# Binder design notes: ZAD domain-containing protein from Cellia

Target, ZAD domain-containing protein: MSTAAMDVEARNAGRDTRCRLCLKKIEIAQTAGIDLLENQDINRLLLDVYRVEVLQTDEGPTMICVPCYSLLVHYYKLRIRCLSLRKNFRLNQSVLLAQINAFRGKN

Starting design, a minibinder: KSEEEILDGMEEFLQSLDGFFDELEKAIDNNEEVSDEDLTSLELRLQIFIFLVNHLKNGKVDLEELYDFLSEFFDFDEEEKKKFLEKLEKEA

Predicted complex (target, then binder):
């Protein structure tokens, strides 16, 4: 037995039903929105990627739509890949510079 | 170009890549057009570059060939390639 539908309706009572990021109206009846107050991992991700902090005491939208969530995950993954790639390059940069210097001035 | 000039260019190129990563990270942070395919291409090019330099001392890689590869290292579209090359030139 699920109370999910009642929980969503109770939480949306009197709430701004627009997406926090794009400000478009979220179709709540189809559960197309993500409640940031109920999903702290996603809320933290929002802070990491867009520098936006959503608090329980905030006025305005506290949900994001699925397309904006997908975009959020996309940019987060790009950032992680880029940082990992740069870290790998920096590790090799020192070795490569040493090899170039060894070839140039080996005694 | 002399061997010394080629090696100096390679060293300057390696040191200037930090600036490239700074610009790339800034673009991602600003939600600018950067794709997974762009990062995959960059990763492949870096792996090839590391391979070539690691084999430099064994005589398996001609320095002139390595320099030519570096000048075409990043396979970006025309606009990105121009911006990247201008950035590297300014920082070298």
């Amino acid at each position: 037995m699920s109370t999910a539908a009642m929980d969503v309706e109770a939480r949306n009572a009197g709430r701004d039903t627009r997406c926090r990021l794009c400000l478009k109206k979220i179709e709540i009846a189809q559960t197309a929105g993500i409640d940031l107050l109920e999903n702290q991992d996603i809320n933290r991700l929002l802070l990491d990627v867009y520098r936006v902090e959503v608090l329980q005491t905030d006025e305005g939208p506290t949900m994001i739509c699925v397309p904006c969530y997908s975009l959020l995950v996309h940019y987060y993954k790009l950032r992680i890949r880029c940082l990992s790639l740069r870290k790998n390059f920096r590790l090799n940069q020192s070795v490569l510079l040493a090899q170039i210097n060894a070839f140039r001035g080996k005694n | 170009k002399s061997e010394e000039e080629i090696l100096d260019g390679m060293e300057e190129f390696l040191q200037s890549l930090d600036g490239f990563f700074d610009e790339l990270e800034k673009a991602i942070d600003n939600n600018e057009e950067v794709s997974d395919e762009d990062l995959t291409s960059l990763e492949l090019r870096l792996q090839i570059f590391i391979f070539l330099v690691n084999h430099l001392k064994n005589g398996k890689v001609d320095l002139e060939e390595l320099y030519d590869f570096l000048s075409e290292f990043f396979d970006f579209d025309e606009e990105e390639k121009k911006k990247f090359l201008e950035k590297l030139e300014k920082e070298a």

Every structure and every binding outcome on this page is computed from predicted models; nothing has been measured.

## Trial 1: Glu11Asp

The mutation is Glu11Asp, on the binder's first helix. In the starting design, which is the first running best, Glu11 forms a salt bridge with the target's Arg104. Shortening this side chain by one carbon is predicted to be harmless, with no clear change in binding. Asp11 still forms the salt bridge with Arg104. The likely reason is that aspartate carries the same negative charge as glutamate, so the pairing with a positive arginine survives the loss of length. The running best keeps Glu11.

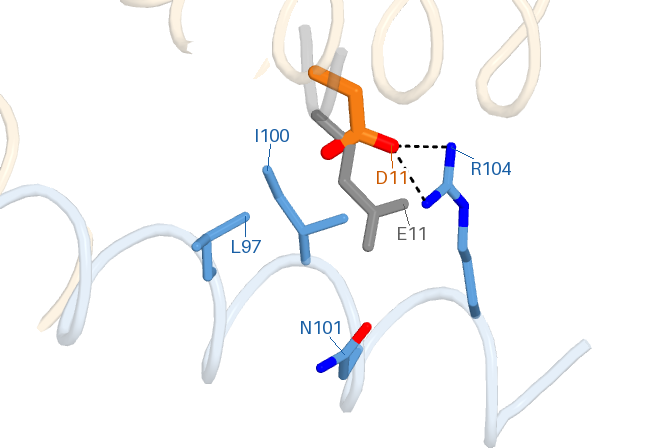
Close-up of Glu11Asp, with the old side chain in gray, the new one in orange and the target's Leu97, Ile100, Asn101 and Arg104 in blue. Here and below, any dashes link polar atoms that lie close in one sampled model; the description keeps to bonds found in a majority of the models.

## Trial 2: Leu39His

Leu39 sits on the binder's second helix, where it rests against the target's Arg81. The mutation, Leu39His, replaces a greasy side chain with a polar aromatic ring. It is predicted to weaken binding. His39 holds no lasting contact with the target, and elsewhere the binder's Phe49 loses its packing against the target's Leu96. A plausible reading is that histidine, being more polar than leucine, gains less from being buried against the target here. The running best stays the starting design, with Leu39 in place.

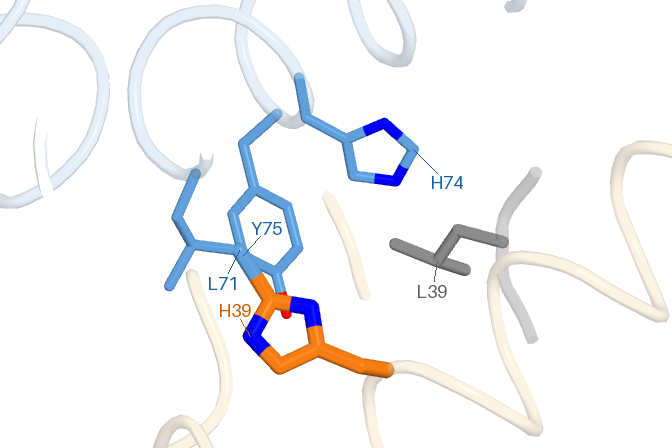
Close-up of Leu39His, with the old binder laid onto the new pose and the target's Leu71, His74 and Tyr75 drawn.

## Trial 3: Leu14Ala

The mutation is Leu14Ala, in the middle of helix 1. Leu14 packs against the target's Phe89, Leu96 and Leu97, so the change cuts a large nonpolar side chain down to a single methyl group. It is predicted to strengthen binding, by a plain margin.

Ala14 keeps only the packing on Phe89. Around it, the binder's Glu4 now packs on the target's Phe103, Glu25 packs on Cys82, and the backbone of Glu32 forms a hydrogen bond to Tyr75. In exchange, Leu7 no longer packs on Arg104, and Leu63 lets go of Phe103. The smaller side chain may allow the helix to settle better against the target, though the contacts alone do not prove it. Leu14Ala is carried forward, and the running best now has Ala14.

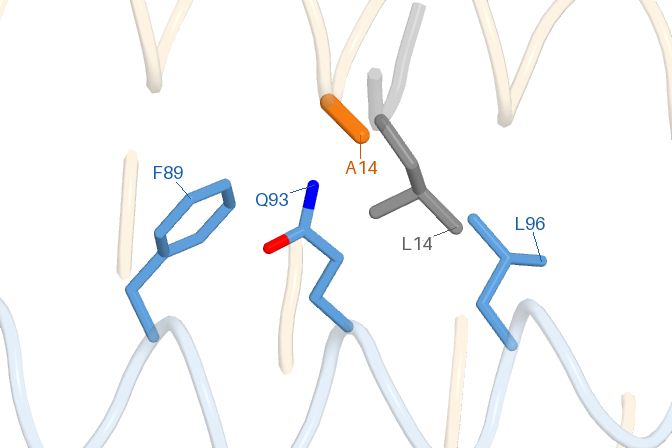
Close-up of Leu14Ala, with the old binder laid onto the new pose and the target's Phe89, Gln93 and Leu96 drawn.

## Trial 4: Leu39Asn

This trial returns to position 39 on helix 2, now in the design with Ala14. In this running best, Leu39 packs against both Leu78 and Arg81 of the target. The mutation is Leu39Asn, which puts a short polar amide in the leucine's place. It is computed to be strongly unfavorable, leaving binding far weaker than in the running best.

Asn39 still packs on Leu78 but gives up Arg81. Other parts of the binder pick up contacts: Glu3 forms a hydrogen bond to the target's Asn107, Leu7 packs on Arg104, and Asp18 forms a salt bridge with Arg90. Glu4 loses its packing on Phe103. These gains evidently do not compensate in the prediction. As with histidine, the probable cause is a polar group where a nonpolar one fits better. Leu39 stays.

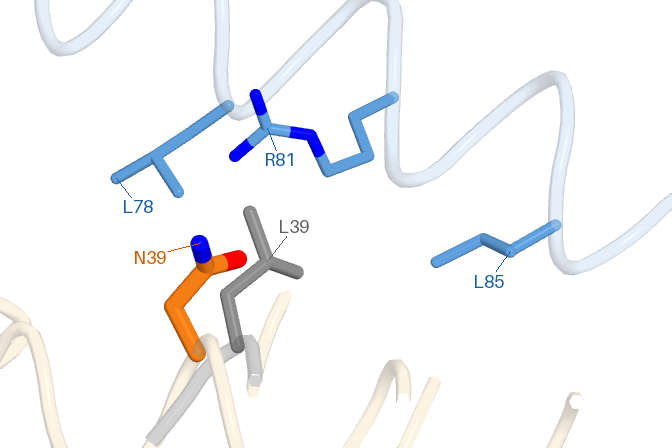
Close-up of Leu39Asn, with the target's Leu78, Arg81 and Leu85 drawn.

## Trial 5: Glu43Phe

Glu43 lies one helical turn along from Leu39, on the same helix of the binder. It has two roles: a salt bridge with the target's Arg81 and packing against Leu85. The mutation is Glu43Phe, trading a charged chain for a nonpolar aromatic ring. The design is predicted to bind more weakly, by a plain margin.

Phe43 keeps the packing on Leu85, but the salt bridge with Arg81 is gone. Leu7 gains packing on the target's Arg104, Leu56 on Gln99 and Leu63 on Phe103, while Glu4 loses Phe103 and Ala14 loses Phe89. Losing a favorable charge pairing may contribute, but with so many contacts shifting at once, its share is unclear. The running best keeps Glu43.

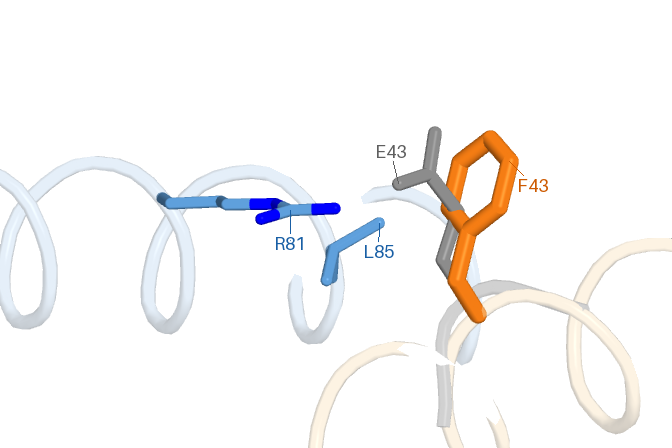
Close-up of Glu43Phe, with the target's Arg81 and Leu85 drawn.

## Trial 6: Asp18Ser

Asp18, on helix 1, meets the target's Arg86 twice over, through a salt bridge and through a hydrogen bond from its own backbone. It also packs on Phe89. The mutation is Asp18Ser, which removes the charge and leaves a small hydroxyl-bearing side chain. Binding is predicted to stay about the same.

Ser18 retains only the packing on Phe89. Elsewhere, Glu25 stops packing on the target's Arg86, and the backbone hydrogen bond from Glu32 to Tyr75 disappears. The contacts do not explain why losing all this costs so little; perhaps the acids nearby, such as Asp22, still supply enough negative charge for Arg86. Asp18 remains in the running best.

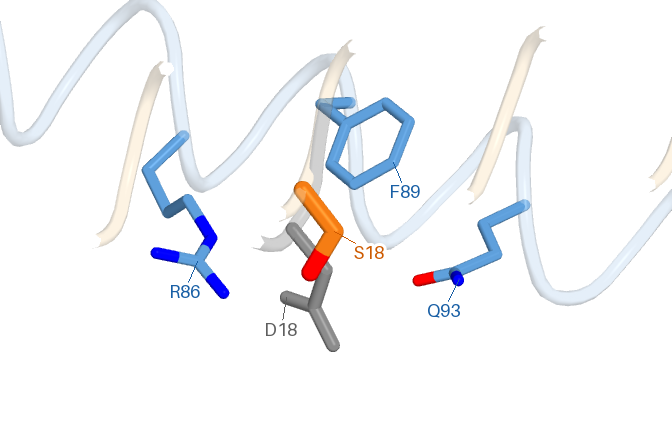
Close-up of Asp18Ser, with the target's Arg86, Phe89 and Gln93 drawn.

## Trial 7: Glu32Arg

Glu32 is in the loop between the binder's first two helices. Its contact with the target is a hydrogen bond from its backbone to Tyr75. The mutation, Glu32Arg, reverses the charge of the side chain. Even so, it is computed to be neutral for binding. Arg32 makes the same backbone hydrogen bond to Tyr75. Since the side chain itself has no recorded contact before or after, its charge probably matters little here. The running best is unchanged.

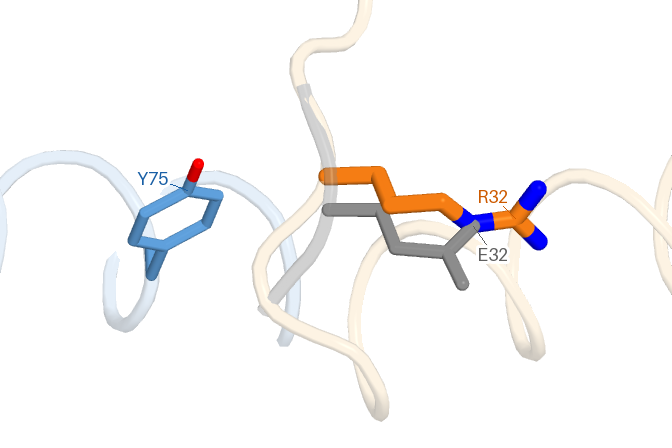
Close-up of Glu32Arg, with the target's Tyr75 drawn.

## Trial 8: Lys57Arg

Toward the end of helix 2, the binder's Lys57 packs on the target's Val95. The mutation is Lys57Arg, one positively charged side chain for another. It is predicted to be harmless, neither helping nor hurting in any clear way. Arg57 only grazes Val95 and Gln99. With the charge preserved and the contact light, a small effect is unsurprising. Lys57 is kept.

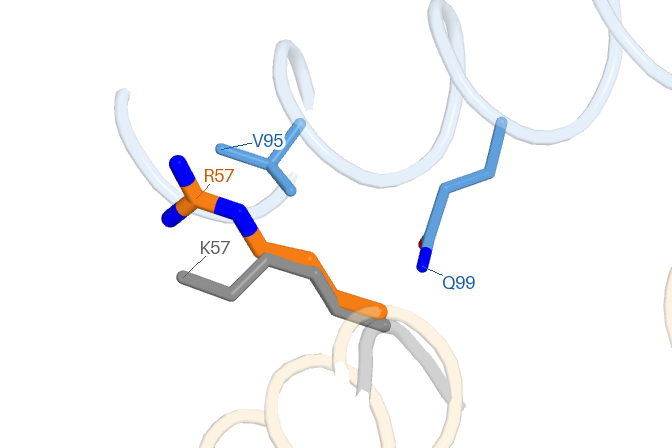
Close-up of Lys57Arg, with the target's Val95 and Gln99 drawn.

## Trial 9: Phe49Tyr

Phe49, on helix 2, is among the binder's most embedded side chains, packing against the target's Phe89, Asn92, Gln93 and Leu96. The mutation is Phe49Tyr, which keeps the aromatic ring and adds a hydroxyl. This small alteration is predicted to be very harmful, with binding far weaker than in the running best.

Tyr49 holds on to Phe89 but loses Asn92, Gln93 and Leu96. Asp18 gains a salt bridge with the target's Arg90, which does not rescue the prediction. The likely explanation is that the extra polar hydroxyl is poorly accommodated in a tightly packed spot that suits a plain ring. Phe49 stays.

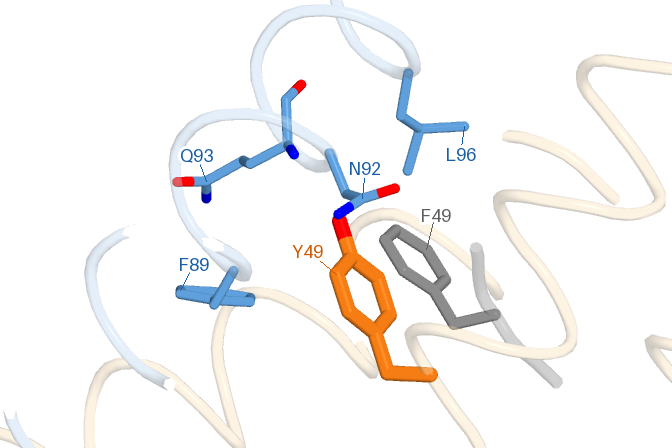
Close-up of Phe49Tyr, with the target's Phe89, Asn92, Gln93 and Leu96 drawn.

## Trial 10: Ile28Trp

Near the end of helix 1, the binder's Ile28 packs on the target's Leu78, Arg79 and Cys82. The mutation is Ile28Trp, a much larger nonpolar side chain. No clear change in binding is predicted.

Trp28 packs on the same residues. Leu39 gains packing on Cys82, but Glu25 loses its packing on both Cys82 and Arg86, and Asp29 loses its salt bridge with Arg79. The added bulk may simply be displacing neighbors, so that gains and losses roughly cancel. The running best keeps Ile28.

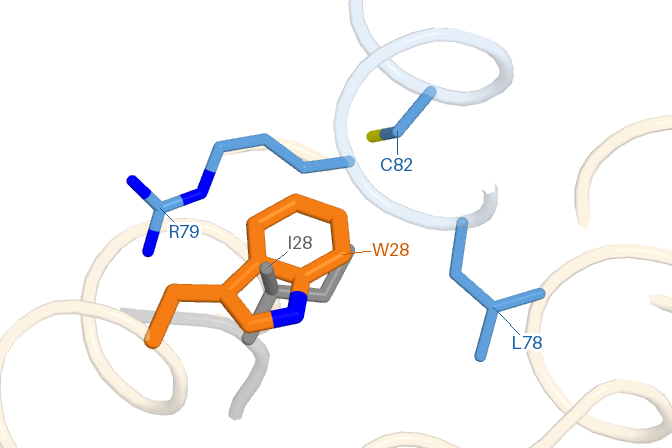
Close-up of Ile28Trp, with the target's Leu78, Arg79 and Cys82 drawn.

## Trial 11: Asn31Lys

Asn31 is in the loop after helix 1. It packs on the target's Tyr50, and its backbone forms a hydrogen bond to Tyr75. The mutation is Asn31Lys, replacing a short amide with a long, positively charged chain. It is predicted to be helpful, binding plainly more tightly than the running best.

The backbone hydrogen bond to Tyr75 remains. The lysine side chain adds a hydrogen bond to the backbone of the target's Val49 and packs on Val49, Tyr50 and Tyr75. One contact is lost nearby, the salt bridge between Asp29 and Arg79. The longer side chain probably helps because it can reach more of the target while keeping what the asparagine had. Asn31Lys is carried forward, so the running best now has both Ala14 and Lys31.

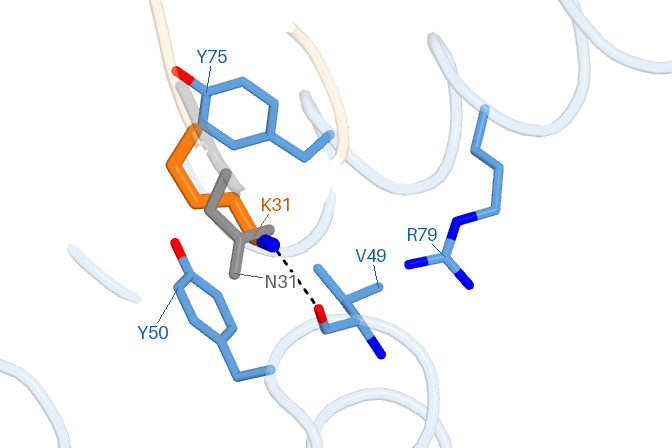
Close-up of Asn31Lys, with the target's Val49, Tyr50, Tyr75 and Arg79 drawn.

## Trial 12: Lys90Arg

Lys90 sits on the binder's last helix and has no lasting contact with the target. The mutation is Lys90Arg, which preserves the positive charge. Binding is predicted to be unaffected in any clear way. Arg90 makes no steady contact either, which fits a conservative change away from the interface. Lys90 remains.

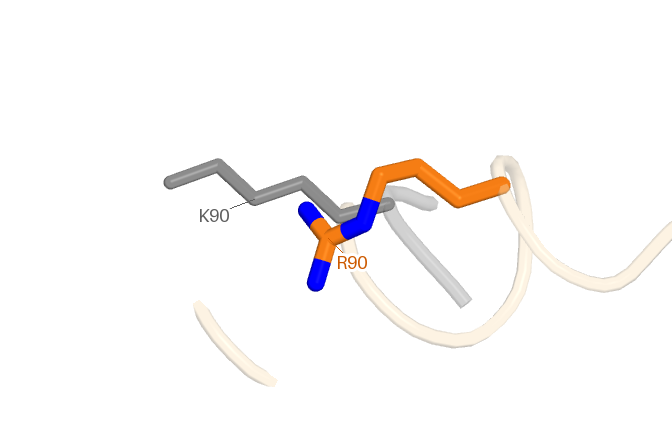
Close-up of Lys90Arg, with the old binder laid onto the new pose and no target residue close enough to be drawn.

## Trial 13: Leu63Phe

The mutation is Leu63Phe, on helix 3. Leu63 touches the target's Phe103 in the starting design, but in the current running best it has no steady target contact. The larger aromatic side chain is computed to be neutral. Phe63 does not reach the target, so extra nonpolar bulk here seems to gain nothing at the interface. The running best keeps Leu63.

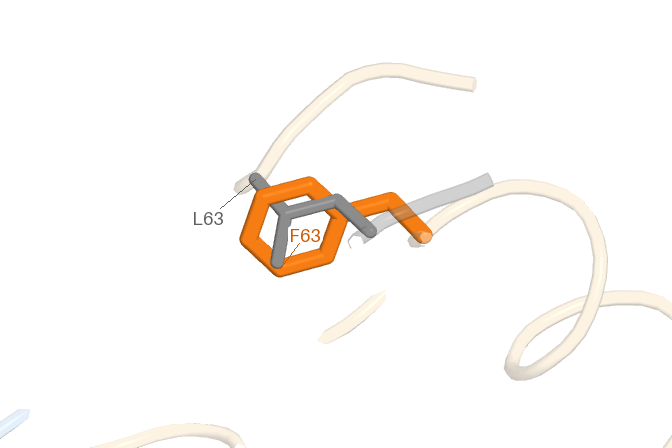
Close-up of Leu63Phe, with no target residue close enough to be drawn.

## Trial 14: Val61Ile

Val61 lies in the loop leading into helix 3, without a steady contact to the target. The mutation, Val61Ile, adds one carbon to a nonpolar side chain. It is predicted to be harmless, with binding about level. Ile61 stays clear of the target as well, and so slight a change in size gives little reason to expect otherwise. Val61 is retained.

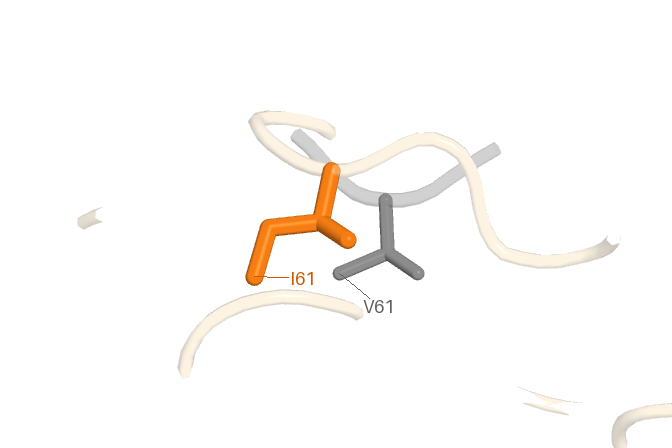
Close-up of Val61Ile, with no target residue close enough to be drawn.

## Trial 15: Asp18Ser

The mutation from trial 6 is tried again, this time with Lys31 present. Asp18 has the same contacts as before: the salt bridge and backbone hydrogen bond to the target's Arg86, and packing on Phe89. Once more, Asp18Ser is predicted to leave binding about the same. Ser18 now forms a hydrogen bond to Arg86 and still packs on Phe89. A small polar side chain can partly stand in for the acid, which may be why the lost charge is tolerated. Asp18 stays in the running best.

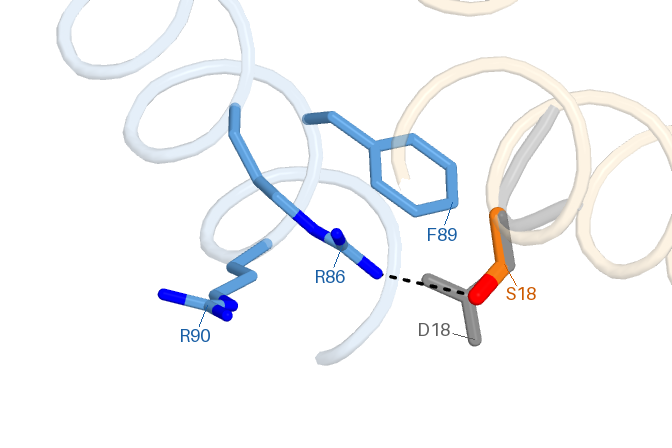
Close-up of Asp18Ser in the design with Lys31, with the target's Arg86, Phe89 and Arg90 drawn.

## Trial 16: Leu56Gln

Leu56, late in helix 2, does no more than brush the target's Gln99. The mutation is Leu56Gln, a polar side chain of similar length. It is computed to be neither favorable nor unfavorable. Gln56 has no steady contact, while the backbone of Val53 gains a hydrogen bond to Gln99 and Asn54 gains one to Asn92. Leu56 contributes little to begin with, so polarity is probably cheap at this position. The running best is unchanged.

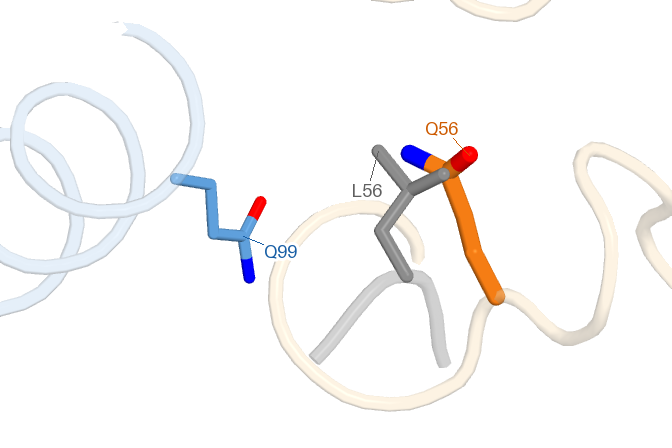
Close-up of Leu56Gln, with the target's Gln99 drawn.

## Trial 17: Glu43Tyr

Position 43 is revisited in the design with Lys31. Glu43 again forms its salt bridge with the target's Arg81 and packs on Leu85. The mutation is Glu43Tyr, an aromatic ring with a polar hydroxyl. Here binding is predicted to hold about level.

Tyr43 loses the salt bridge and makes only light contact with Leu85. Phenylalanine also loses the salt bridge, yet is predicted to be harmful in trial 5, so that loss alone cannot account for both results. The contacts do not settle the difference, and the two trials start from different designs. Glu43 is kept.

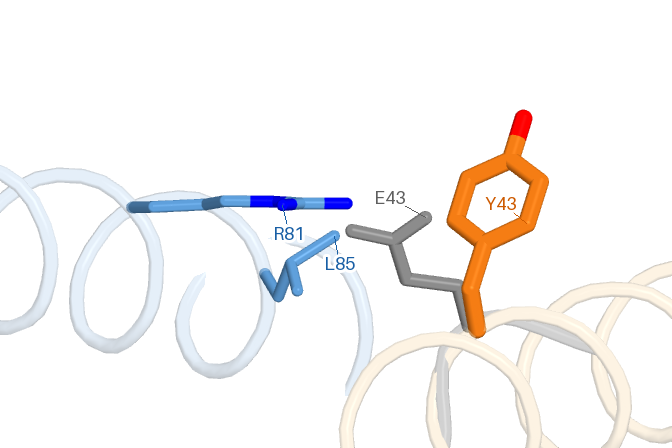
Close-up of Glu43Tyr, with the target's Arg81 and Leu85 drawn.

## Trial 18: Glu11Gln

Glu11 now packs on the target's Ile100 as well as forming its salt bridge with Arg104. The mutation is Glu11Gln, nearly the same size but without the charge. No clear change in binding is predicted. Gln11 keeps the packing on Ile100 and loses the salt bridge, and the neighboring Asp8 also loses its own salt bridge with Arg104. Similar size may explain the retained packing, but the contacts do not show why losing both charge pairings costs so little. Glu11 remains.

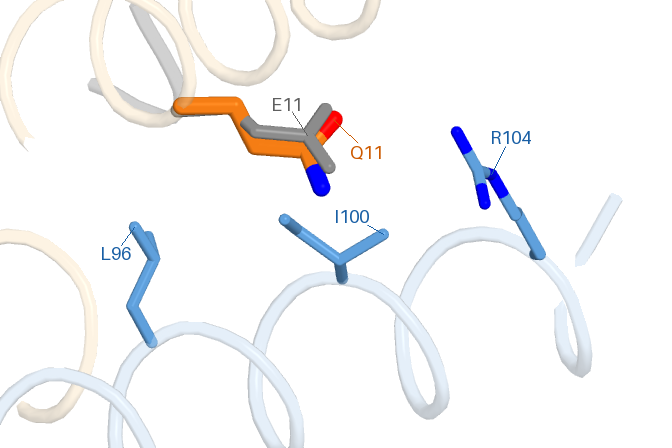
Close-up of Glu11Gln, with the target's Leu96, Ile100 and Arg104 drawn.

## The final design

The best design overall is the starting design with Leu14Ala + Asn31Lys. It is predicted to bind far more tightly than the start, and each mutation is predicted to help when added in its turn.

Final design: KSEEEILDGMEEFAQSLDGFFDELEKAIDNKEEVSDEDLTSLELRLQIFIFLVNHLKNGKVDLEELYDFLSEFFDFDEEEKKKFLEKLEKEA

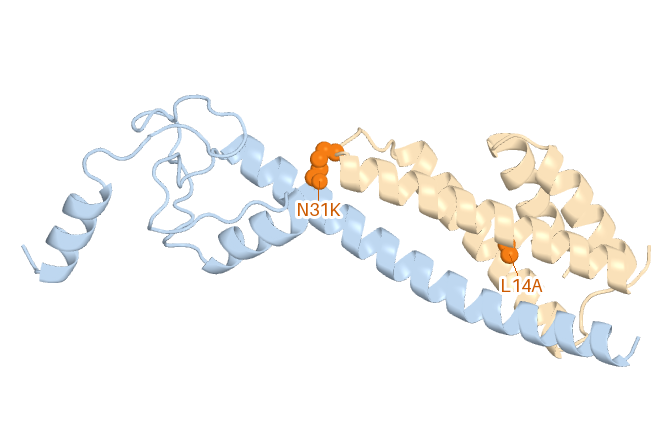
The whole final complex, with the target in pale blue, the binder in pale orange and the side chains that differ from the start as orange spheres.

## What this target wants from a binder

The predictions favor a binder that lays two helices against the target's helical surface, with nonpolar side chains at the center and acids facing the arginines. On helix 2, Phe49 and Leu39 matter most among the positions tested. Position 49 calls for a plain aromatic ring, since even tyrosine is predicted to be very harmful. Position 39 calls for a nonpolar side chain, since histidine and asparagine are both predicted to weaken binding.

On helix 1, more bulk is not automatically better. Alanine is favored over leucine at position 14, beside the target's Phe89, and tryptophan brings no clear gain over isoleucine at position 28. Leu17, Phe21 and Leu24 also pack on the target in the final model, but no trial tests them.

The loop at position 31 favors a long side chain that can reach Val49, Tyr50 and Tyr75 of the target. Lysine does this in the model; whether its charge also matters is untested.

Acids suit the target's Arg81, Arg86 and Arg104, yet no single salt bridge proves essential. Serine at position 18 and glutamine at position 11 are both predicted to be tolerated. Position 43 is less certain: phenylalanine is predicted to hurt and tyrosine to be neutral, in different designs, so glutamate is the cautious choice. Removing several acids at once remains untested.

The main things to avoid are polar groups at positions 39 and 49. Changes at positions 61, 63 and 90, which lack steady target contacts in the final design, are predicted to offer little either way.